Designing a minibinder against an HTH HARE-type domain-containing protein

The target was the HTH HARE-type domain-containing protein from Halioglobus.

Target sequence: MNHPLLTVTDKVMNMIRSMVCLAMRVAHRRGATSDEIADFLSDWAPDSPGVYHTGLIERALEDLMSEGKVFQAGARWYLAGAVR

Starting binder: DEERLFREFEKYFREFEGLEEEAEKAEGDEEKLREILRKMMKVFPKLMKVFVEILKKYAEENDEDLEEVFWFFIGNKFSDSDFDYEEFFKALQ

Structure prediction before any mutation:
């Protein structure tokens, strides 16, 4: 396994996680489905709408949940800490 | 040539890191955060394009299919999705 490729991949996933968190902060404070987040990002990226695929968003959300930054209730995802 | 691709990747990644720092400082300023997100979303496709080129070289060196390499490194958590690789890679052009 090529170590530089693993590092590059981790950085790509970190960037997706950052964009998902920020999208939820600015547009989805009351929660959203993974499809709604993907659609929101795609609408803001008219030059490359297919880049923000729901599958990538779902992976980012699962990573964020394992880090304690979001939680899921049914099909909807919520930022952790909104309860304060 | 390989070194060039990694240098281009690092260039875009550092640009994105700068935007992350700006977002951290803009806490509570929704209008600023929206602006920062728009900038991030312009940088990310450029970085993804370079990333796919790096994967192409890896796939070529290992006599592997690009779609399988992309799946191995990125896509394994959404293995049951109907991911349209042709549409995705076309969007990066």
């Amino acid at each position: 396994m090529n170590h530089p490729l693993l590092t590059v991949t981790d950085k790509v996933m970190n960037m997706i996680r950052s964009m998902v968190c920020l999208a939820m902060r600015v547009a989805h404070r009351r929660g959203a489905t993974s499809d709604e987040i993907a659609d929101f990002l795609s609408d803001w990226a008219p030059d490359s709408p297919g880049v923000y695929h729901t599958g990538l968003i779902e992976r980012a959300l699962e990573d964020l949940m394992s880090e304690g930054k979001v939680f899921q209730a049914g099909a909807r995802w919520y930022l952790a800490g909104a309860v304060r | 040539d390989e070194e060039r691709l990694f240098r281009e990747f690092e260039k875009y990644f550092r640009e994105f890191e700068g935007l992350e720092e700006e977002a951290e400082k803009a806490e509570g300023d929704e209008e600023k955060l929206r602006e920062i997100l728009r900038k991030m979303m312009k940088v990310f496709p450029k970085l993804m394009k370079v990333f796919v080129e790096i994967l192409k070289k890896y796939a070529e060196e290992n006599d592997e299919d690009l779609e399988e390499v992309f799946w191995f490194f990125i896509g394994n958590k959404f293995s049951d999705s109907d991911f349209d690789y042709e549409e995705f890679f076309k969007a990066l052009q």

All structures and binding outcomes here were computed predictions, not experimental measurements.

The first variant changed the binder's L to I at position 37, M to N at 41, N to F at 76 and A to S at 91. The leucine had touched target M19, L22, A23, F40 and W44, and the methionine L41, W44, A45 and Y52. Predicted binding hardly changed, so the starting design remained the incumbent. The asparagine hydrogen-bonded to target Y52 and the L41 backbone, perhaps offsetting lost packing.

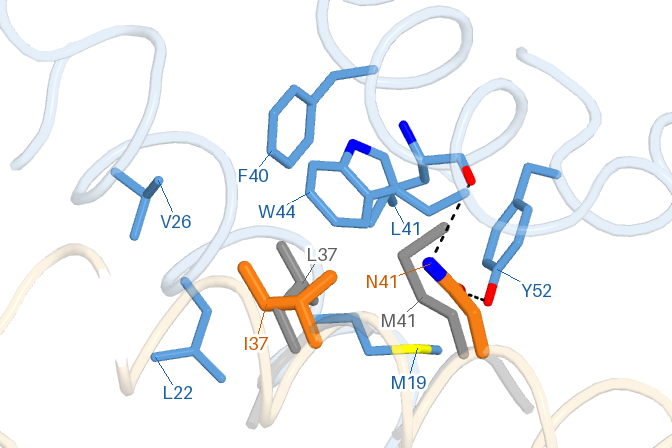
M to N at 41 and L to I at 37 near target L22 and Y52, with old side chains gray, new ones orange and target residues blue. Each close-up shows one of several predicted models, with close polar atoms joined by dashes; only those that persist from model to model count as bonds in the text.

Next came F to Y at position 9, L to E at 37, and F to L at both 72 and 78. Binder F9 had rested against target V8, K11 and V12. The modelled interaction got weaker. Binder E37 lay among target M19, L22 and F40, where burying a charge was probably costly.

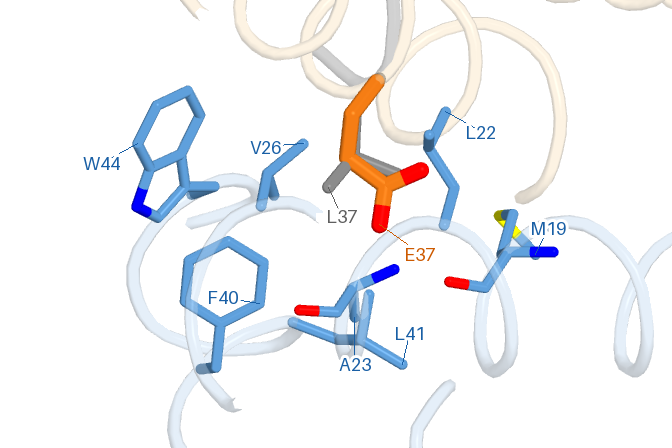
L to E at 37, among target M19, L22 and F40.

Another variant combined L to N at position 37, I to M at 54, F to S at 78 and A to S at 91. Binder F78 had covered target G55 and L56. Predicted binding held level. Binder S78 made no lasting contact, while N37 hydrogen-bonded to the target's M19 backbone, suggesting that this patch could accommodate a small, neutral polar group.

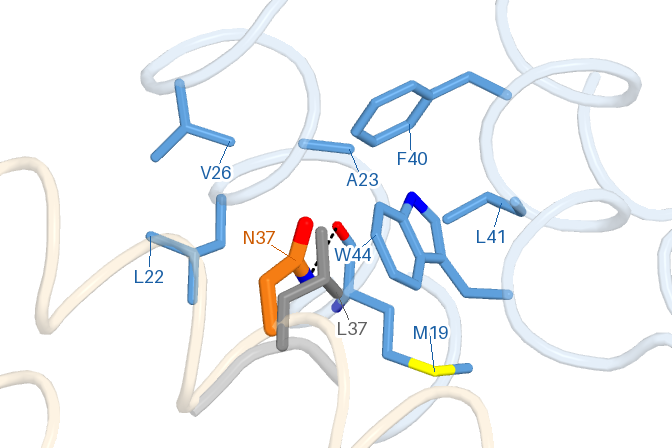
L to N at 37, beside target M19, L22 and A23.

The substitutions F to V at position 13, E to D at 30, L to S at 33 and R to K at 34 followed. Binder L33 had touched target L22 and V26, and R34 had bonded to the V26 backbone. The modelled interaction was about as strong as before. The aspartate paired with target R29 and the serine bonded to R25, possibly compensating.

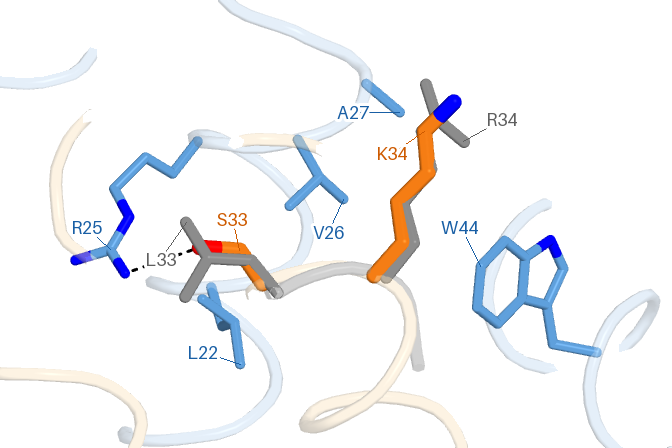
R to K at 34 and L to S at 33, near target R25 and V26.

The next variant carried E to V at position 20, L to I at 33, F to W at 44 and F to Y at 78. Binder F44 had nestled among target V12, M15, I16, M19, V51 and Y52. This set was predicted to impair binding. Tryptophan kept those neighbours but may have crowded them, and the valine lost a hydrogen bond to target S18.

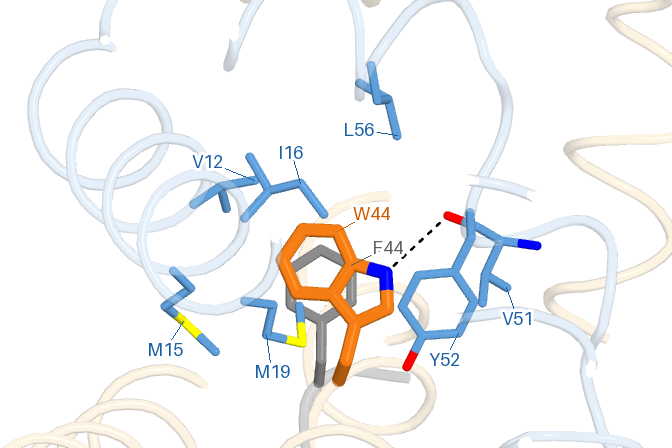
F to W at 44, among target M15, V51 and Y52.

Then came F to L at position 16, E to G at 20, K to D at 77 and A to V at 91. The old residues had touched target M15, S18, M19, S48, G50 and R59. Predicted binding was essentially unchanged. Their replacements kept only target M15 and G50, so the other contacts seemed dispensable.

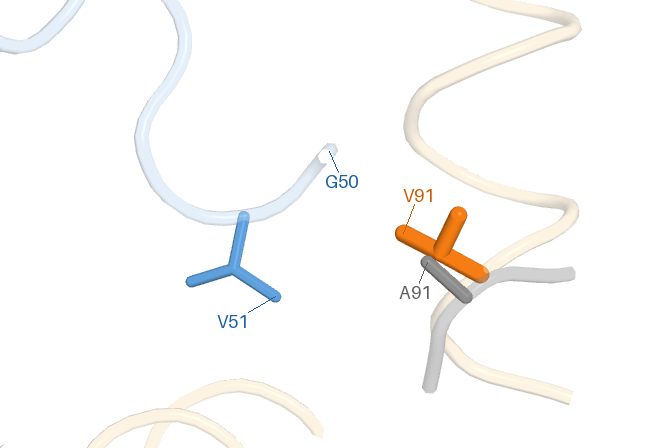
A to V at 91, beside target G50 and V51.

Still on the starting design, a variant made F to Y at position 13, M to E at 40, K to H at 77 and F to V at 78. Binder F13 had leaned on target K11 and M15, and M40 on target M19 and L22. The modelled interaction got stronger, and this became the incumbent. Tyrosine kept the ring's contacts and added a hydrogen bond to target N14, a plausible contribution that was not tested alone.

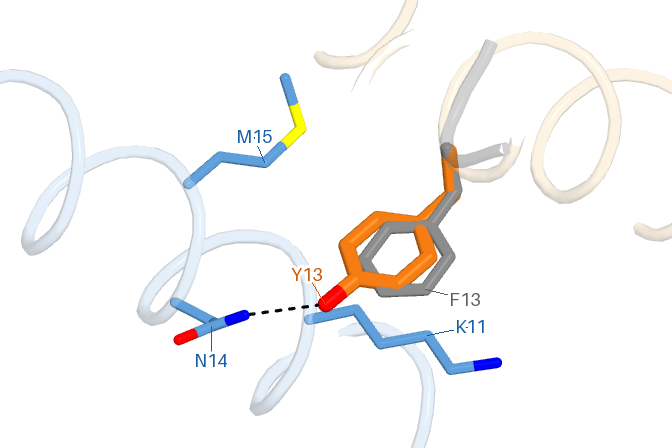
F to Y at 13, beside target K11, N14 and M15.

The new incumbent received F to S at position 16, E to G at 30, M to W at 41 and I to F at 54. Binder E30 had paired with target R29, and M41 had reached target L41. These substitutions were predicted to impair binding. Both contacts vanished, and although tryptophan bonded to the target's W44 backbone, its bulk may have fitted poorly.

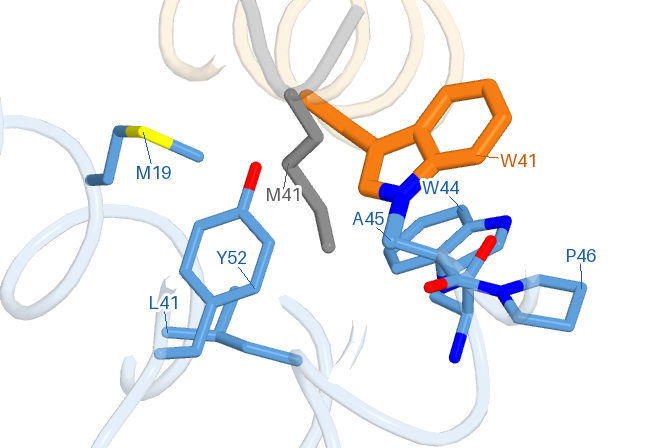
M to W at 41, near target L41, W44 and Y52.

Another variant brought E to Y at position 27, L to Y at 33, M to E at 41 and W to M at 71. Binder L33 had only grazed target L22, R25 and V26. Predicted binding barely moved, and the incumbent stayed. Binder Y33 settled against those residues, while E41 kept the backbone hydrogen bond to target Y52, which may explain the tolerance.

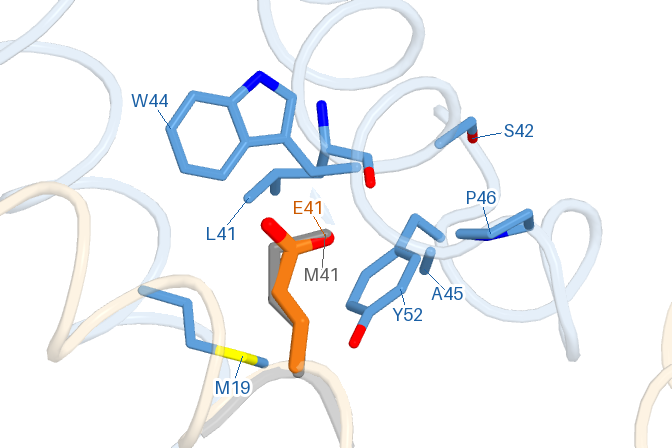
M to E at 41, near target L41, W44 and Y52.

Next were E to L at position 27, L to E at 33, R to Y at 34 and F to Q at 44. Binder F44 had filled the hydrophobic patch around target I16. The modelled interaction weakened. Glutamine bonded to target Y52 but no longer reached I16, and the lost aromatic packing may have outweighed the glutamate's new salt bridge to target R25.

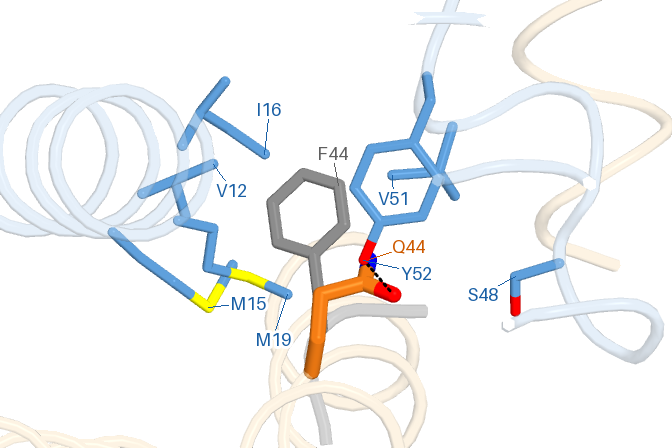
F to Q at 44, among target I16, M19 and Y52.

A further variant joined L to H at position 37, Y to D at 58, F to W at 70 and V to A at 78. Binder L37 had contacted target M19, L22, A23 and L41, and Y58 had touched target L5 and bonded to N2. The combination was predicted to impair binding severely. Histidine lost target M19 and L41 while gaining V26 and F40, and aspartate lost the N2 bond. Both polar groups may have suited their nonpolar neighbours badly.

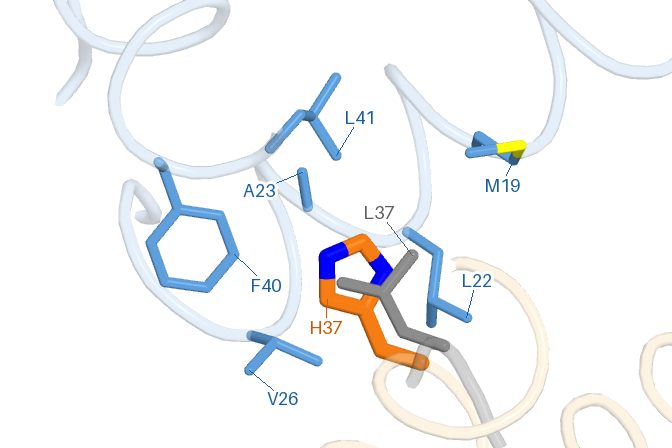
L to H at 37, near target L22, V26 and F40.

Then came F to N at position 6, Y to Q at 13, K to E at 42 and L to K at 55. Binder F6 had lain against target P4 and V8, and K42 against target P46. The modelled interaction got weaker. Neither position kept a lasting contact, and the glutamine bonded to target K11 instead of N14; any of these losses could have mattered.

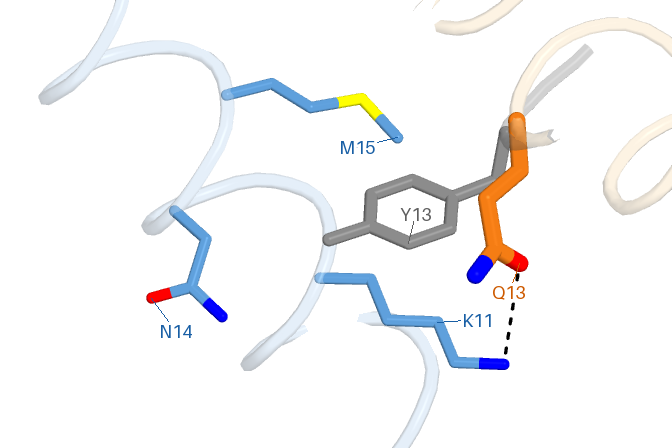
Y to Q at 13, beside target K11, N14 and M15.

The following variant held Y to D at position 13, F to W at both 16 and 44, and E to Q at 20. Binder Y13, F16 and F44 had all touched target M15. Binding was predicted to be impaired. Aspartate paired with target K11, but binder E10 lost its own bridge there, and the bond to target N14 disappeared. Crowding by binder W44 was again possible.

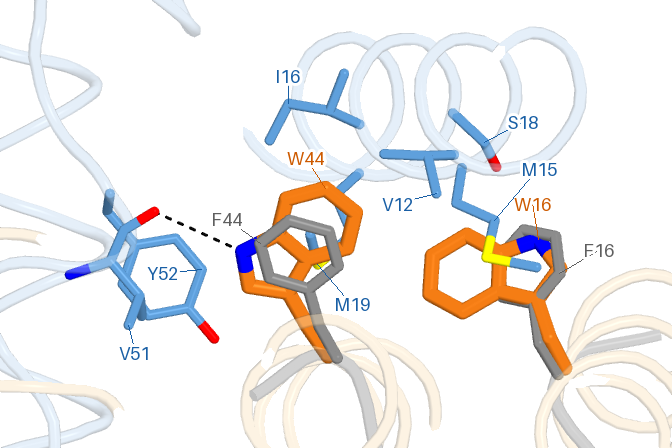
F to W at 44 and 16, around target M15 and M19.

Another set comprised E to V at position 2, L to M at 37, R to Q at 38 and A to I at 91. Binder R38 and A91 had hydrogen-bonded to target W44 and S48, respectively. The modelled interaction became weaker. Their replacements still touched those residues but lacked the bonds, a possible cause.

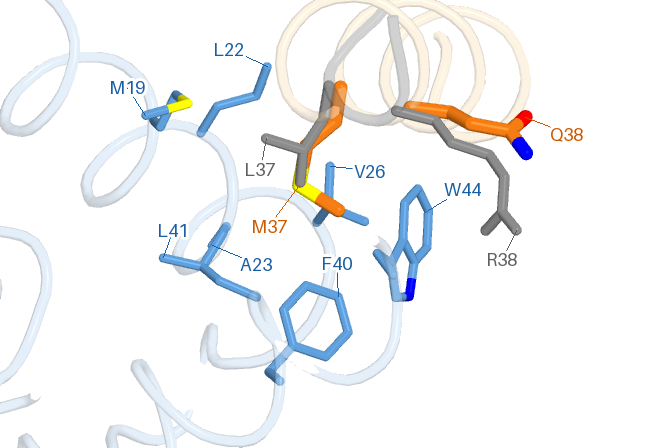
L to M at 37 and R to Q at 38, near target F40 and W44.

Next came E to P at position 30, M to I at 41, F to Y at 51 and F to W at 83. Binder F51 had rested on target V8, T9 and V12, and F83 on target H53. This variant was predicted to improve binding and became the incumbent. Isoleucine additionally reached target M19, tyrosine hydrogen-bonded to T9, and tryptophan spread onto G55 and L56. Together these probably outweighed the lost salt bridge to target R29.

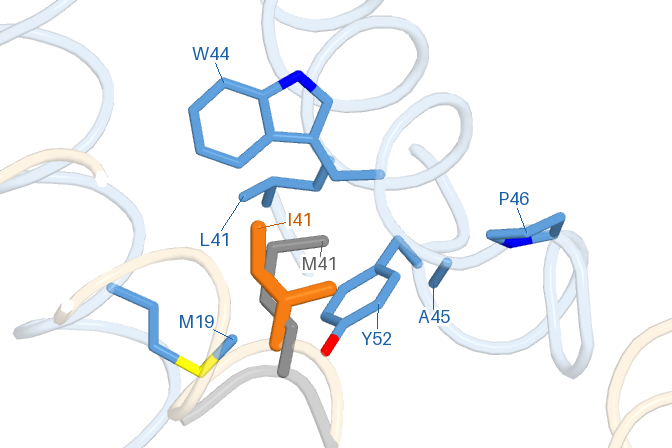
M to I at 41, among target M19, W44 and Y52.

That incumbent received F to W at position 6, R to M at 38, Y to M at 58 and F to T at 88. Binder F6 had touched target P4 and V8, and F88 target V51. The modelled interaction weakened. Tryptophan gained target L5, but threonine left V51 and merely brushed G50, perhaps the greater effect.

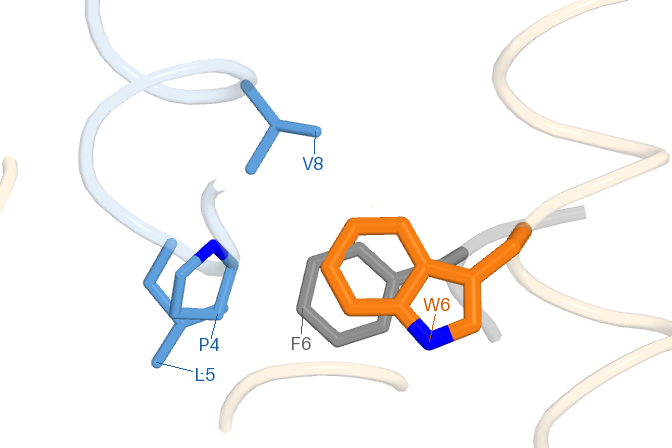
F to W at 6, beside target P4, L5 and V8.

Another variant combined F to W at position 6 with Y to F at 13, F to L at 16 and M to E at 48. Binder Y13 had bonded to target N14, and M48 had grazed target V12 and L56. The substitutions were predicted to impair binding. Tryptophan gained no partner, the N14 bond disappeared, and glutamate placed a charge near nonpolar target residues, any of which might have contributed.

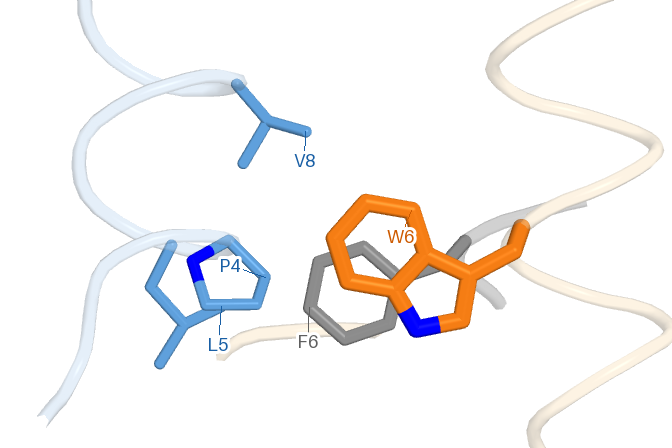
F to W at 6, near target P4 and V8.

The best design overall carried Y13, E40, H77 and V78 from the first accepted variant and P30, I41, Y51 and W83 from the second. It was predicted to bind better than the start, with a confidently modelled interface.

Final binder: DEERLFREFEKYYREFEGLEEEAEKAEGDPEKLREILRKEIKVFPKLMKVYVEILKKYAEENDEDLEEVFWFFIGNHVSDSDWDYEEFFKALQ

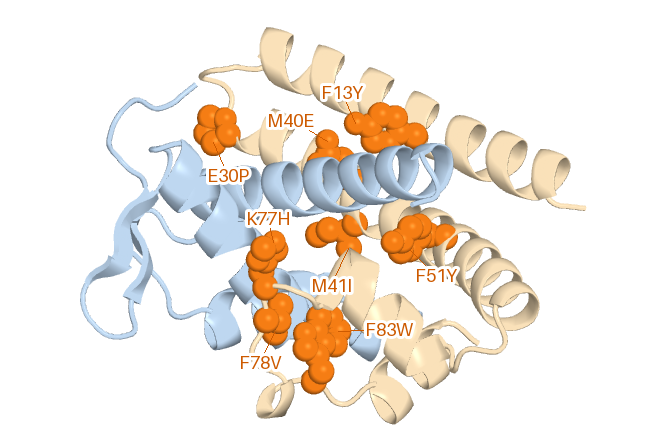
The final complex, with the target pale blue, the binder pale orange and side chains that differ from the start as orange spheres.

For this target, the predictions favored a hydrophobic core: binder F44 against target V12, M15, I16 and Y52, with L37 and I41 around target M19 and W44. They also favored aromatic side chains that kept their packing while adding contacts, with binder Y13 and Y51 bonding to target N14 and T9, and W83 covering target H53, G55 and L56. Binder positions 33 and 41 tolerated some polar residues. Because substitutions always came in groups, the warnings are tentative, but the predictions argued against tryptophan or glutamine at binder position 44, glutamate or histidine at 37, tryptophan at 41, and replacing the binder's F6, Y58 or F88.